The target is a Sel1 repeat family protein from Parvularcula, and the sequence used here may be a single domain of it. The binder is a nanobody of 120 residues.

Target sequence: MSIETRIEEILSAERVPSADEMYRMGIEASTGVEGGGVDLVAAHKWFNLAALQGNEEAMFYRRQITEEMDSRQVAAAQRDAREWLRKHRPAVTPAA

Starting nanobody: DVQLVESGGGLVQAGGSLGLSCAASGTRNILHTVGWYRQAPGKQREMVATSDAGGSTNYADSAKGRFTISRDNAKNTVYLQMNSLKPEDTAVYYCNYLLPPVDGVRPQYWGQGTQVTVSS

Predicted structure:
């Protein structure tokens, strides 16, 4: 097993999806097309994170699914998005 | 697997009304653009009505004022109410689900169709 392979395994354990991947995950969760059923809390979280990362279509679709959610579901999605960011993004920009 | 099943077709006299339904399984229609299309013998399939996720509707000129598309997200069902029917409305009617765009592509799903025949 090479050192490069070991390094890739370490890095991939912390890989962050791109904005477009997060958007796709939101579409899949809201439509159920991947066979996992509809999960609007997860969809809202992924659309929120995708929008934060620059995917503008995610803002529109987040708004549309919000109309099908109650306030507890929206609060849960927002909490999950904050927790995801805490785990996967530094709170401070590293010094150059 | 996504399946769309149309129902409500049949034979109706000119001037009459008919309500079509499209029940979906394997997906939810909350974010889809949904639509009704029709194809008469020897003609190309043409759009009749569409409804996007935001609730905007679009109608072919031949349908405006007579047909109404609606959806019930809770029942995962799309409807086409057809009033003031004419013989030229005779066709197989298909429902269509169009997913939001991902990577520039919008996957589509089609039903098997339901026959509408309008007699004079």

Residues are numbered sequentially along each chain, without an antibody numbering scheme. The target's site is mostly helical, with nonpolar and aromatic residues such as Y23, I27, L40, F47, F60, Y61 and I65 alongside the polar R24, S30, T31, Q64 and E68. Loop residues, including V33 and V38, complete it. The starting nanobody meets this surface mainly through its CDR1 and CDR3 loops.

Every structure and outcome here comes from computer prediction, with nothing measured in a lab. Each round edits the running best, initially the starting nanobody, and is compared with it.

## Round 1: positions 31 and 107

The edits are L to I at position 31 in CDR1 and P to I at position 107 in CDR3. Predicted binding is essentially unchanged. Binder L31 lies against target S30, F47, Y61, Q64 and I65, whereas isoleucine, which branches closer to the backbone, meets target I27, T31 and Y61. Position 107 makes no lasting contact either way. Binder Y109 settles onto target V33, while binder R28 loses its backbone hydrogen bond to target T31. Gains and losses may cancel, and neither edit is kept.

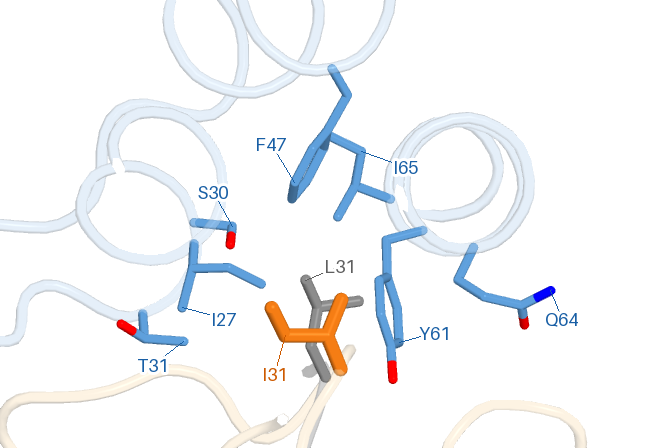
L to I at position 31 near target I27, T31, F47 and Y61, with the old side chain gray, the new one orange and target residues blue. Here and below, any dashes link polar atoms that lie close in one sampled model; the description keeps to bonds found in a majority of the models.

## Round 2: positions 99 and 102

CDR3 receives L to A at position 99 and V to M at position 102. Predicted binding is sharply reduced. Binder L99 had covered target V33, and binder V102 had rested against target Y23, R24 and I27. The variant cannot be placed reliably on the target, so its contacts are unknown. Shortening one nonpolar side chain while lengthening another may unsettle the loop in this setting. The starting design remains the running best.

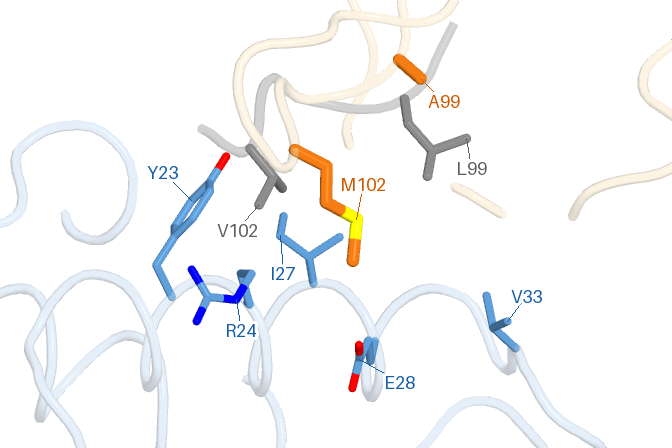
V to M at position 102 and L to A at position 99, with target Y23, R24, I27 and V33.

## Round 3: positions 32 and 103

With H to N at position 32 in CDR1 and D to G at position 103 in CDR3, predicted binding is reduced. Binder H32 leans on target T31, which the smaller asparagine only grazes. Glycine removes a negative charge that sat near target D20, and makes no contact itself. Relieving that repulsion would ordinarily help, so weaker packing at 32 is a plausible cause, though it is not isolated. Both edits are dropped.

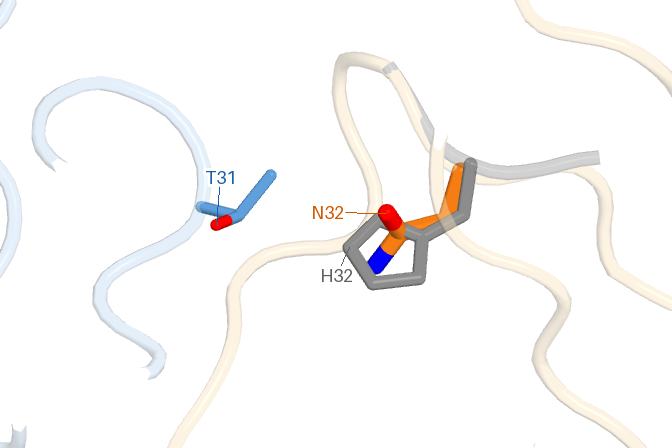
H to N at position 32, beside target T31.

## Round 4: positions 27, 31, 54 and 109

This round combines T to I at position 27, L to Y at position 31, G to D at position 54 in CDR2 and Y to F at position 109 in CDR3. Predicted binding is greatly reduced, and no dependable pose emerges. Isoleucine lacks the hydroxyl with which binder T27 can hydrogen-bond to the backbone of target T31. Tyrosine may also be too bulky for the space near target Y61 and I65. The other two positions had only brushed the target. Nothing is kept.

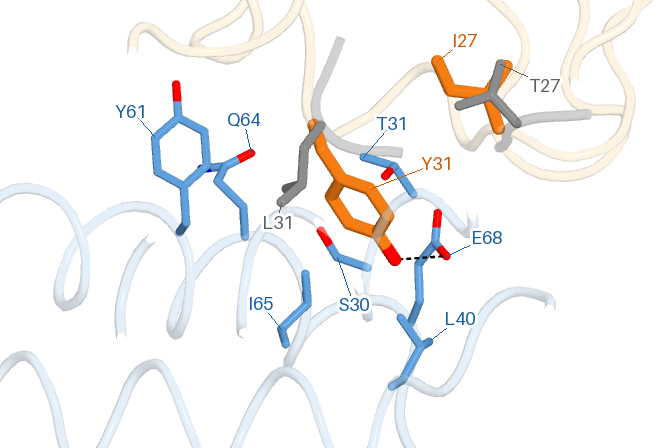
L to Y at position 31 and T to I at position 27, with target T31, Y61 and I65.

## Round 5: positions 27, 32, 100 and 102

The edits are T to K at position 27, H to Y at position 32, P to T at position 100 and V to D at position 102. Predicted binding is reduced by a wide margin, and the pose is uncertain. Binder P100 and V102 had both covered target I27, so their replacements bring polar groups to a nonpolar patch. Both CDR1 edits also alter residues touching target T31. Any of these could contribute, and all are discarded.

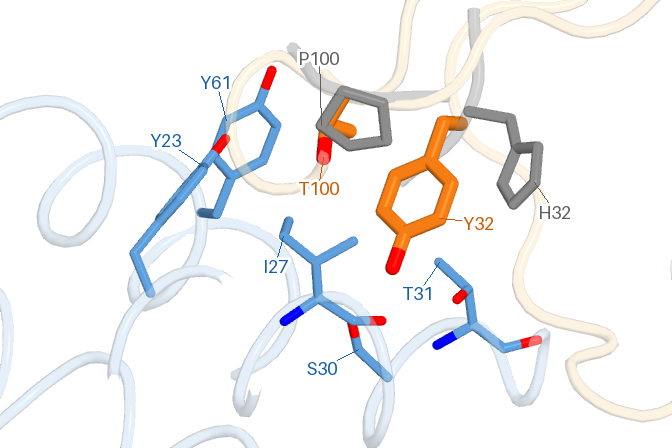
H to Y at position 32 and P to T at position 100, overlaid on the earlier pose near target I27, T31 and Y61.

## Round 6: positions 32 and 54

After H to T at position 32 and G to M at position 54, predicted binding is strongly reduced. There is no trustworthy pose to inspect. Threonine may cover target T31 less well than histidine does. Binder G54 skims target F60 and Q64, and glycine may suit that spot because it needs little room and allows unusual backbone angles. The running best stands.

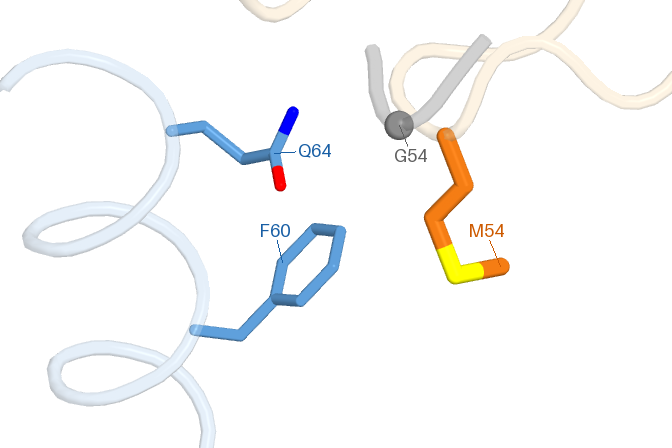
G to M at position 54, next to target F60 and Q64.

## Round 7: positions 30, 53, 100 and 101

Here the edits are I to T at position 30, A to K at position 53, P to Y at position 100 and P to S at position 101. Predicted binding is heavily reduced, leaving no reliable pose. Binder I30 had nestled against target L40, I65 and E68, and A53 had grazed target Q64. Binder P100 had met target I27 and Y61, while the backbone of P101 hydrogen-bonded to target Y23. Losing both prolines may loosen CDR3 just as threonine weakens CDR1's nonpolar contact. None is retained.

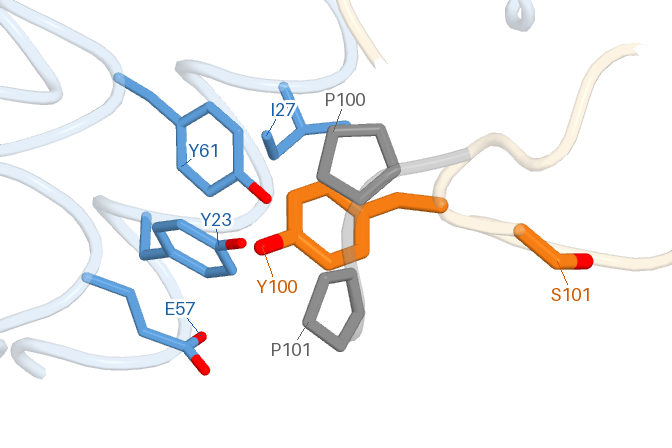
P to Y at position 100 and P to S at position 101, overlaid on the earlier pose near target Y23, I27 and Y61.

## Round 8: positions 102 and 109

The edits are V to F at position 102 and Y to F at position 109. Predicted binding is markedly reduced, and the placement becomes doubtful. A rigid ring may not fit where valine met target Y23, R24 and I27. The edit at 109 only removes a hydroxyl from a residue grazing target V33, but it cannot be ruled out. Both are set aside.

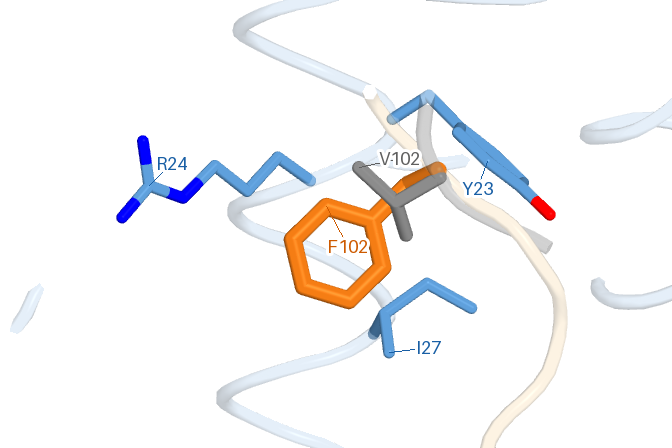
V to F at position 102, facing target Y23, R24 and I27.

## Round 9: positions 26 and 30

CDR1 takes G to T at position 26 and I to H at position 30. Predicted binding is reduced, with no convincing pose. Histidine is probably a poorer partner than isoleucine for target L40 and I65. Replacing binder G26, which skims target T31 and G32, could also restrict the loop. Neither edit goes forward.

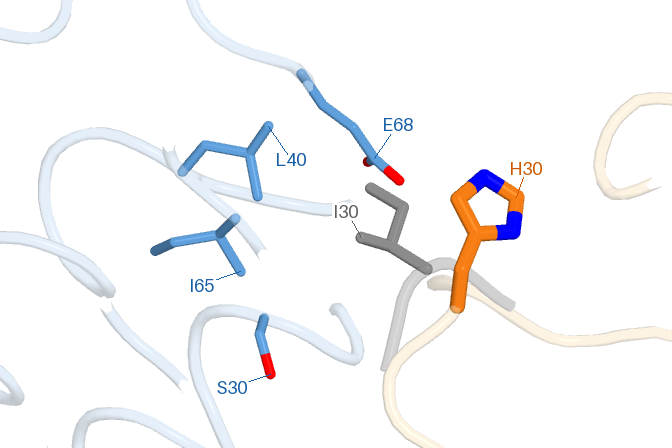
I to H at position 30, near target L40, I65 and E68.

## Round 10: positions 31 and 109

With L to M at position 31 and Y to W at position 109, predicted binding is reduced. Methionine keeps most of leucine's neighbors, exchanging target Q64 for T31, and tryptophan still only brushes target V33. Binder D103 even moves away from the like charge of target D20. These contacts do not explain the decline. The running best is still the starting design.

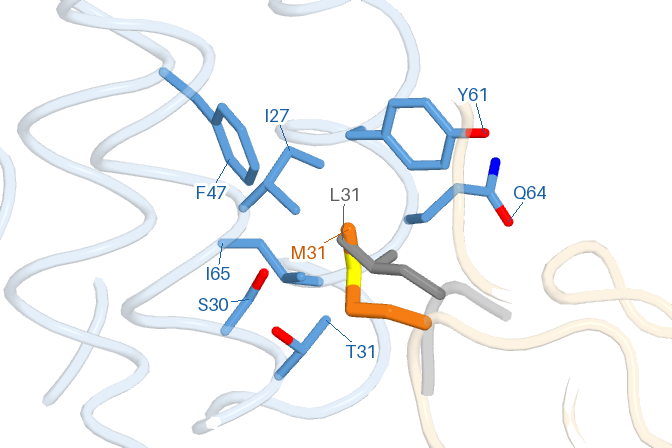
L to M at position 31, among target S30, T31, F47, Y61 and I65.

## Round 11: positions 30 and 31

The edits are I to L at position 30 and L to W at position 31. Predicted binding is severely reduced, and the nanobody has no settled placement. Both positions stay nonpolar, so shape is the likelier problem. Tryptophan may overfill the space by target F47, Y61 and I65, although leucine's different branching at 30 could also matter. The pair is dropped.

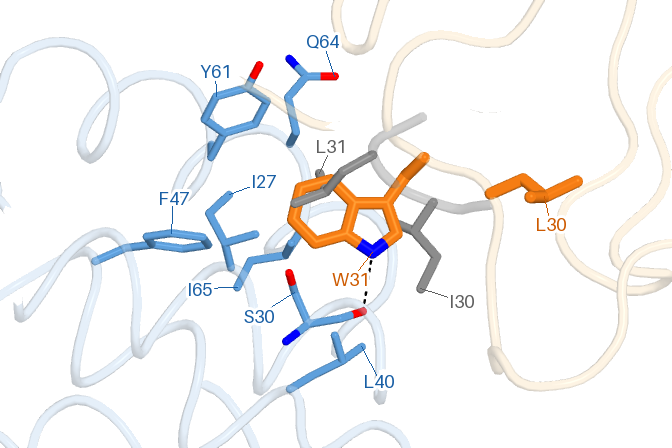
L to W at position 31 and I to L at position 30, with target L40, F47, Y61 and I65.

## Round 12: positions 30 and 31

This time the edits are I to E at position 30 and L to P at position 31. Predicted binding is greatly reduced, without a credible pose. Glutamate would bring a negative charge beside target L40, I65 and the acidic E68. Proline restricts the backbone and cannot reach as far as leucine. Either could disrupt CDR1, and neither is kept.

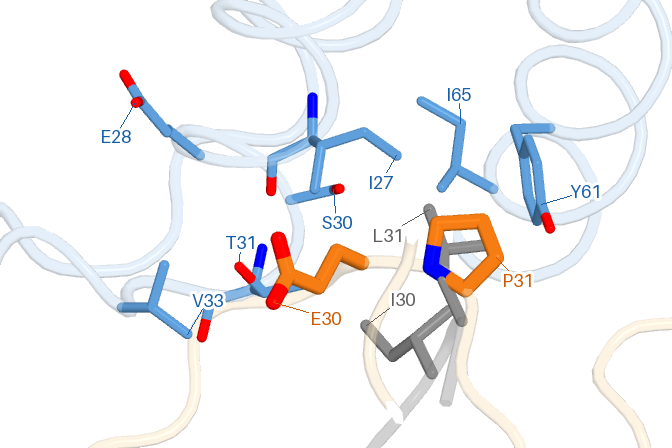
L to P at position 31 and I to E at position 30, overlaid on the earlier pose near target T31, Y61 and I65.

## Round 13: positions 31, 102, 107 and 108

The edits are L to I at position 31, V to M at position 102, P to I at position 107 and Q to E at position 108. Predicted binding is improved. Binder I31 again meets target I27, T31 and Y61, and binder I30 adds target Q64. Binder M102 holds target R24 and I27 but not Y23. Positions 107 and 108 make no lasting contact, and the hydrogen bonds from binder R28 and P101 are lost.

Only the edits at 102 and 108 distinguish this from round 1, so one or both matter here, though the contacts do not show why. Methionine at 102, part of round 2's decline, is evidently acceptable in other company. All four edits enter the running best.

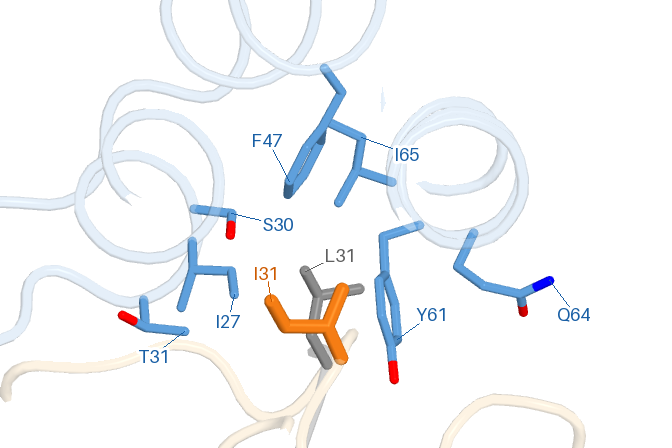
L to I at position 31, with target I27, T31, F47 and Y61.

## Round 14: positions 32 and 99

Following H to I at position 32 and L to A at position 99, predicted binding is improved. Isoleucine keeps the contact with target T31, whose methyl group may suit a nonpolar partner. Alanine largely withdraws from target V33, and binder I107 now rests there, perhaps using the freed space. Binder I31 also reaches target F47, and binder A53 meets target Y61. The alanine from round 2 thus fits this background, although credit cannot be divided. Both edits carry forward.

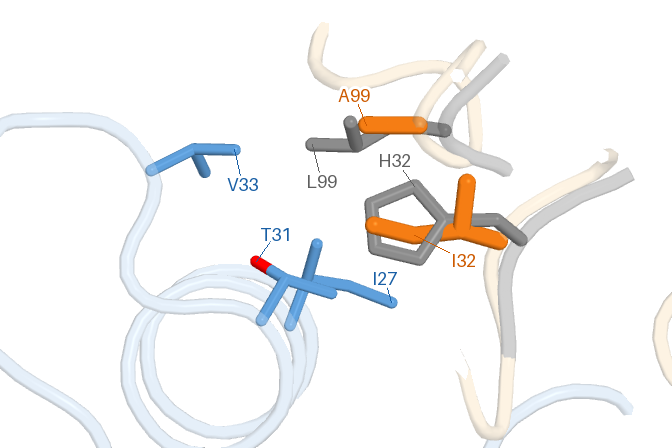
L to A at position 99 and H to I at position 32, with target I27, T31 and V33.

## Round 15: positions 29 and 103

The edits are N to M at position 29 in CDR1 and D to G at position 103. Predicted binding is improved. Position 29 has no lasting target contact before or after. In the running best, binder D103 forms a salt bridge with target R24, which glycine gives up. The contacts therefore do not account for the gain, and an effect on loop shape is only a possibility. This variant becomes the running best.

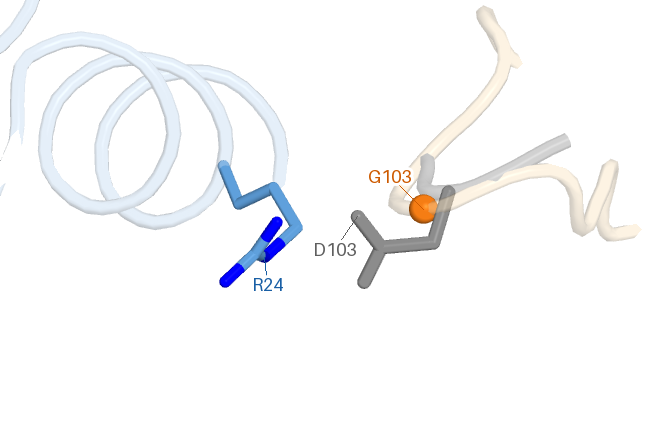
D to G at position 103, near target R24.

## Round 16: positions 31, 32, 53 and 107

The edits are I to F at position 31, I to F at position 32, A to Y at position 53 and I to Y at position 107. Predicted binding is sharply reduced, and no firm pose remains. Binder I31, I32 and I107 had fitted against target I27, T31, Y61 and V33 between them, while binder A53 now lay against target F60. Rings probably crowd at least one of these spots. None is adopted.

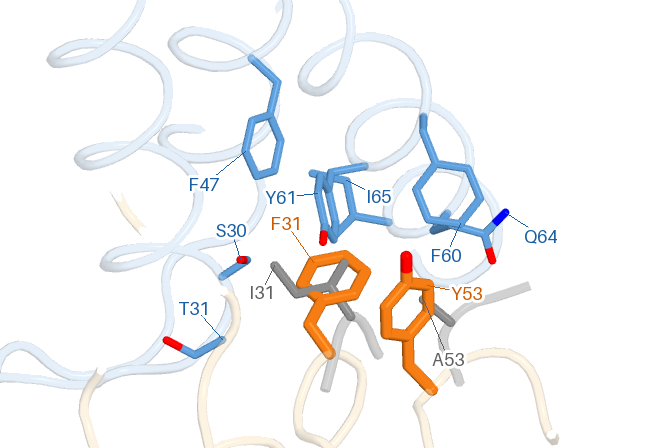
I to F at position 31 and A to Y at position 53, with target F47, F60, Y61 and I65.

## Round 17: positions 31, 32, 102 and 107

This round makes I to L at position 31, I to S at position 32, M to V at position 102 and I to P at position 107. Predicted binding is much reduced, and the nanobody shifts. Leucine returns toward target S30, F47 and I65, and valine still meets target R24 and I27. Serine loses target T31 and proline loses target V33. Binder I30 leaves target Q64 and I65, and binder T27 loses its hydrogen bond. Hydrogen bonds regained by binder P101 and framework N73, to target Y23 and E68, apparently cannot compensate. The running best stands.

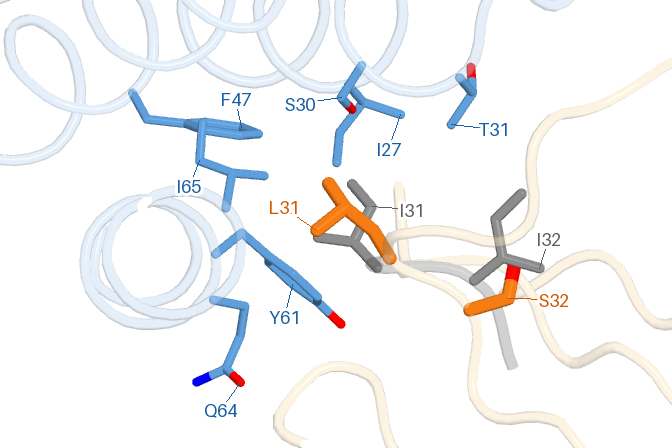
I to L at position 31 and I to S at position 32, near target I27, T31, F47 and Y61.

## Round 18: positions 31 and 107

With just I to L at position 31 and I to P at position 107, predicted binding is strongly reduced. Leucine recovers its original neighbors but leaves target I27 and T31, while proline touches target V33 and E34. Contacts remain plentiful and do not readily explain the loss. This reverses round 1, where the same pair made little difference, so its value depends on the edits made since. Both isoleucines stay.

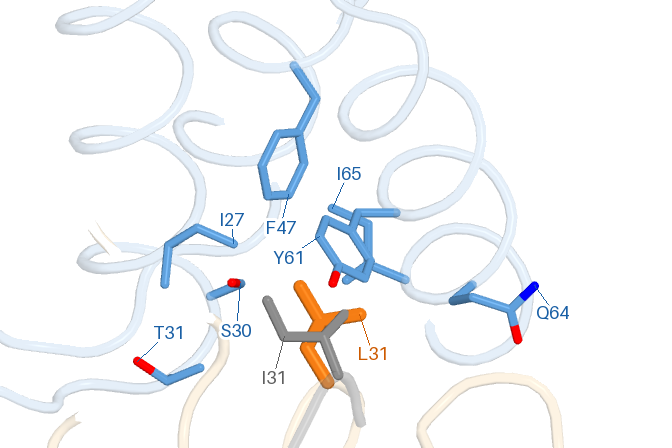
I to L at position 31, among target S30, F47, Y61, Q64 and I65.

## Round 19: positions 54 and 109

The edits are G to L at position 54 and Y to L at position 109. Predicted binding is greatly reduced, and the pose is unreliable. Leucine may crowd target F60 and Q64, consistent with the aspartate and methionine variants at 54. However, binder Y109 now rests on target V33, and losing its ring could also be costly. Neither edit is kept.

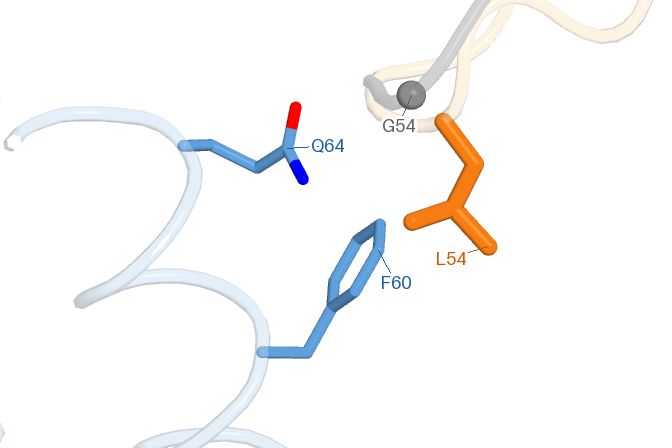
G to L at position 54, overlaid on the earlier pose beside target F60 and Q64.

## The resulting design and the target's preferences

The overall best comes from round 15. Its predicted binding is greatly improved over the start, and its interface is modelled with confidence. It differs from the starting nanobody by M29, I31, I32, A99, M102, G103, I107 and E108.

Final nanobody: DVQLVESGGGLVQAGGSLGLSCAASGTRMIIITVGWYRQAPGKQREMVATSDAGGSTNYADSAKGRFTISRDNAKNTVYLQMNSLKPEDTAVYYCNYLAPPMGGVRIEYWGQGTQVTVSS

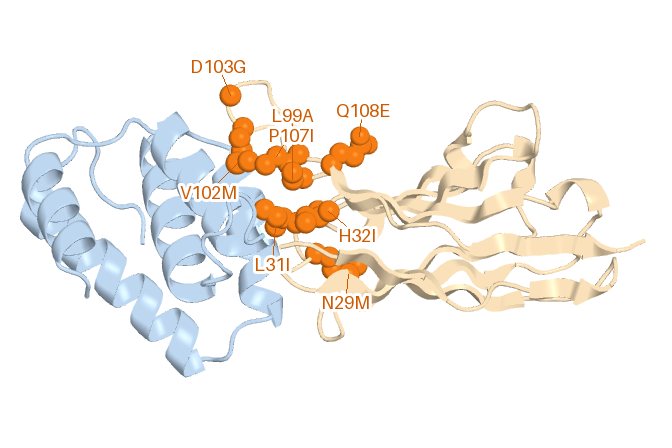
The whole final complex, with the target pale blue, the binder pale orange and side chains that differ from the start as orange spheres.

The predictions favor a CDR1 built around branched, nonpolar side chains. Binder I30 covers target L40, Q64, I65 and E68, binder I31 meets target I27, T31 and Y61, and binder I32 leans on target T31. Binder T27 and R28 add hydrogen bonds to the backbone of target T31. In CDR2, they favor small residues at 53 and 54, beside target F60.

In CDR3, they favor proline at 100 against target I27 and Y61, and flexible methionine at 102 against target R24 and I27. Binder I107 and Y109 cover target V33, accompanied by a small residue at 99. A salt bridge to target R24 appears dispensable.

The predictions argue against aromatic rings at 31, 32, 53 and 102, polar or charged replacements at 30, 32, 100 and 102, and any of the side chains tried at 54. Because every edit came with others, these preferences are inferences about combinations, and a residue is best judged alongside its neighbors.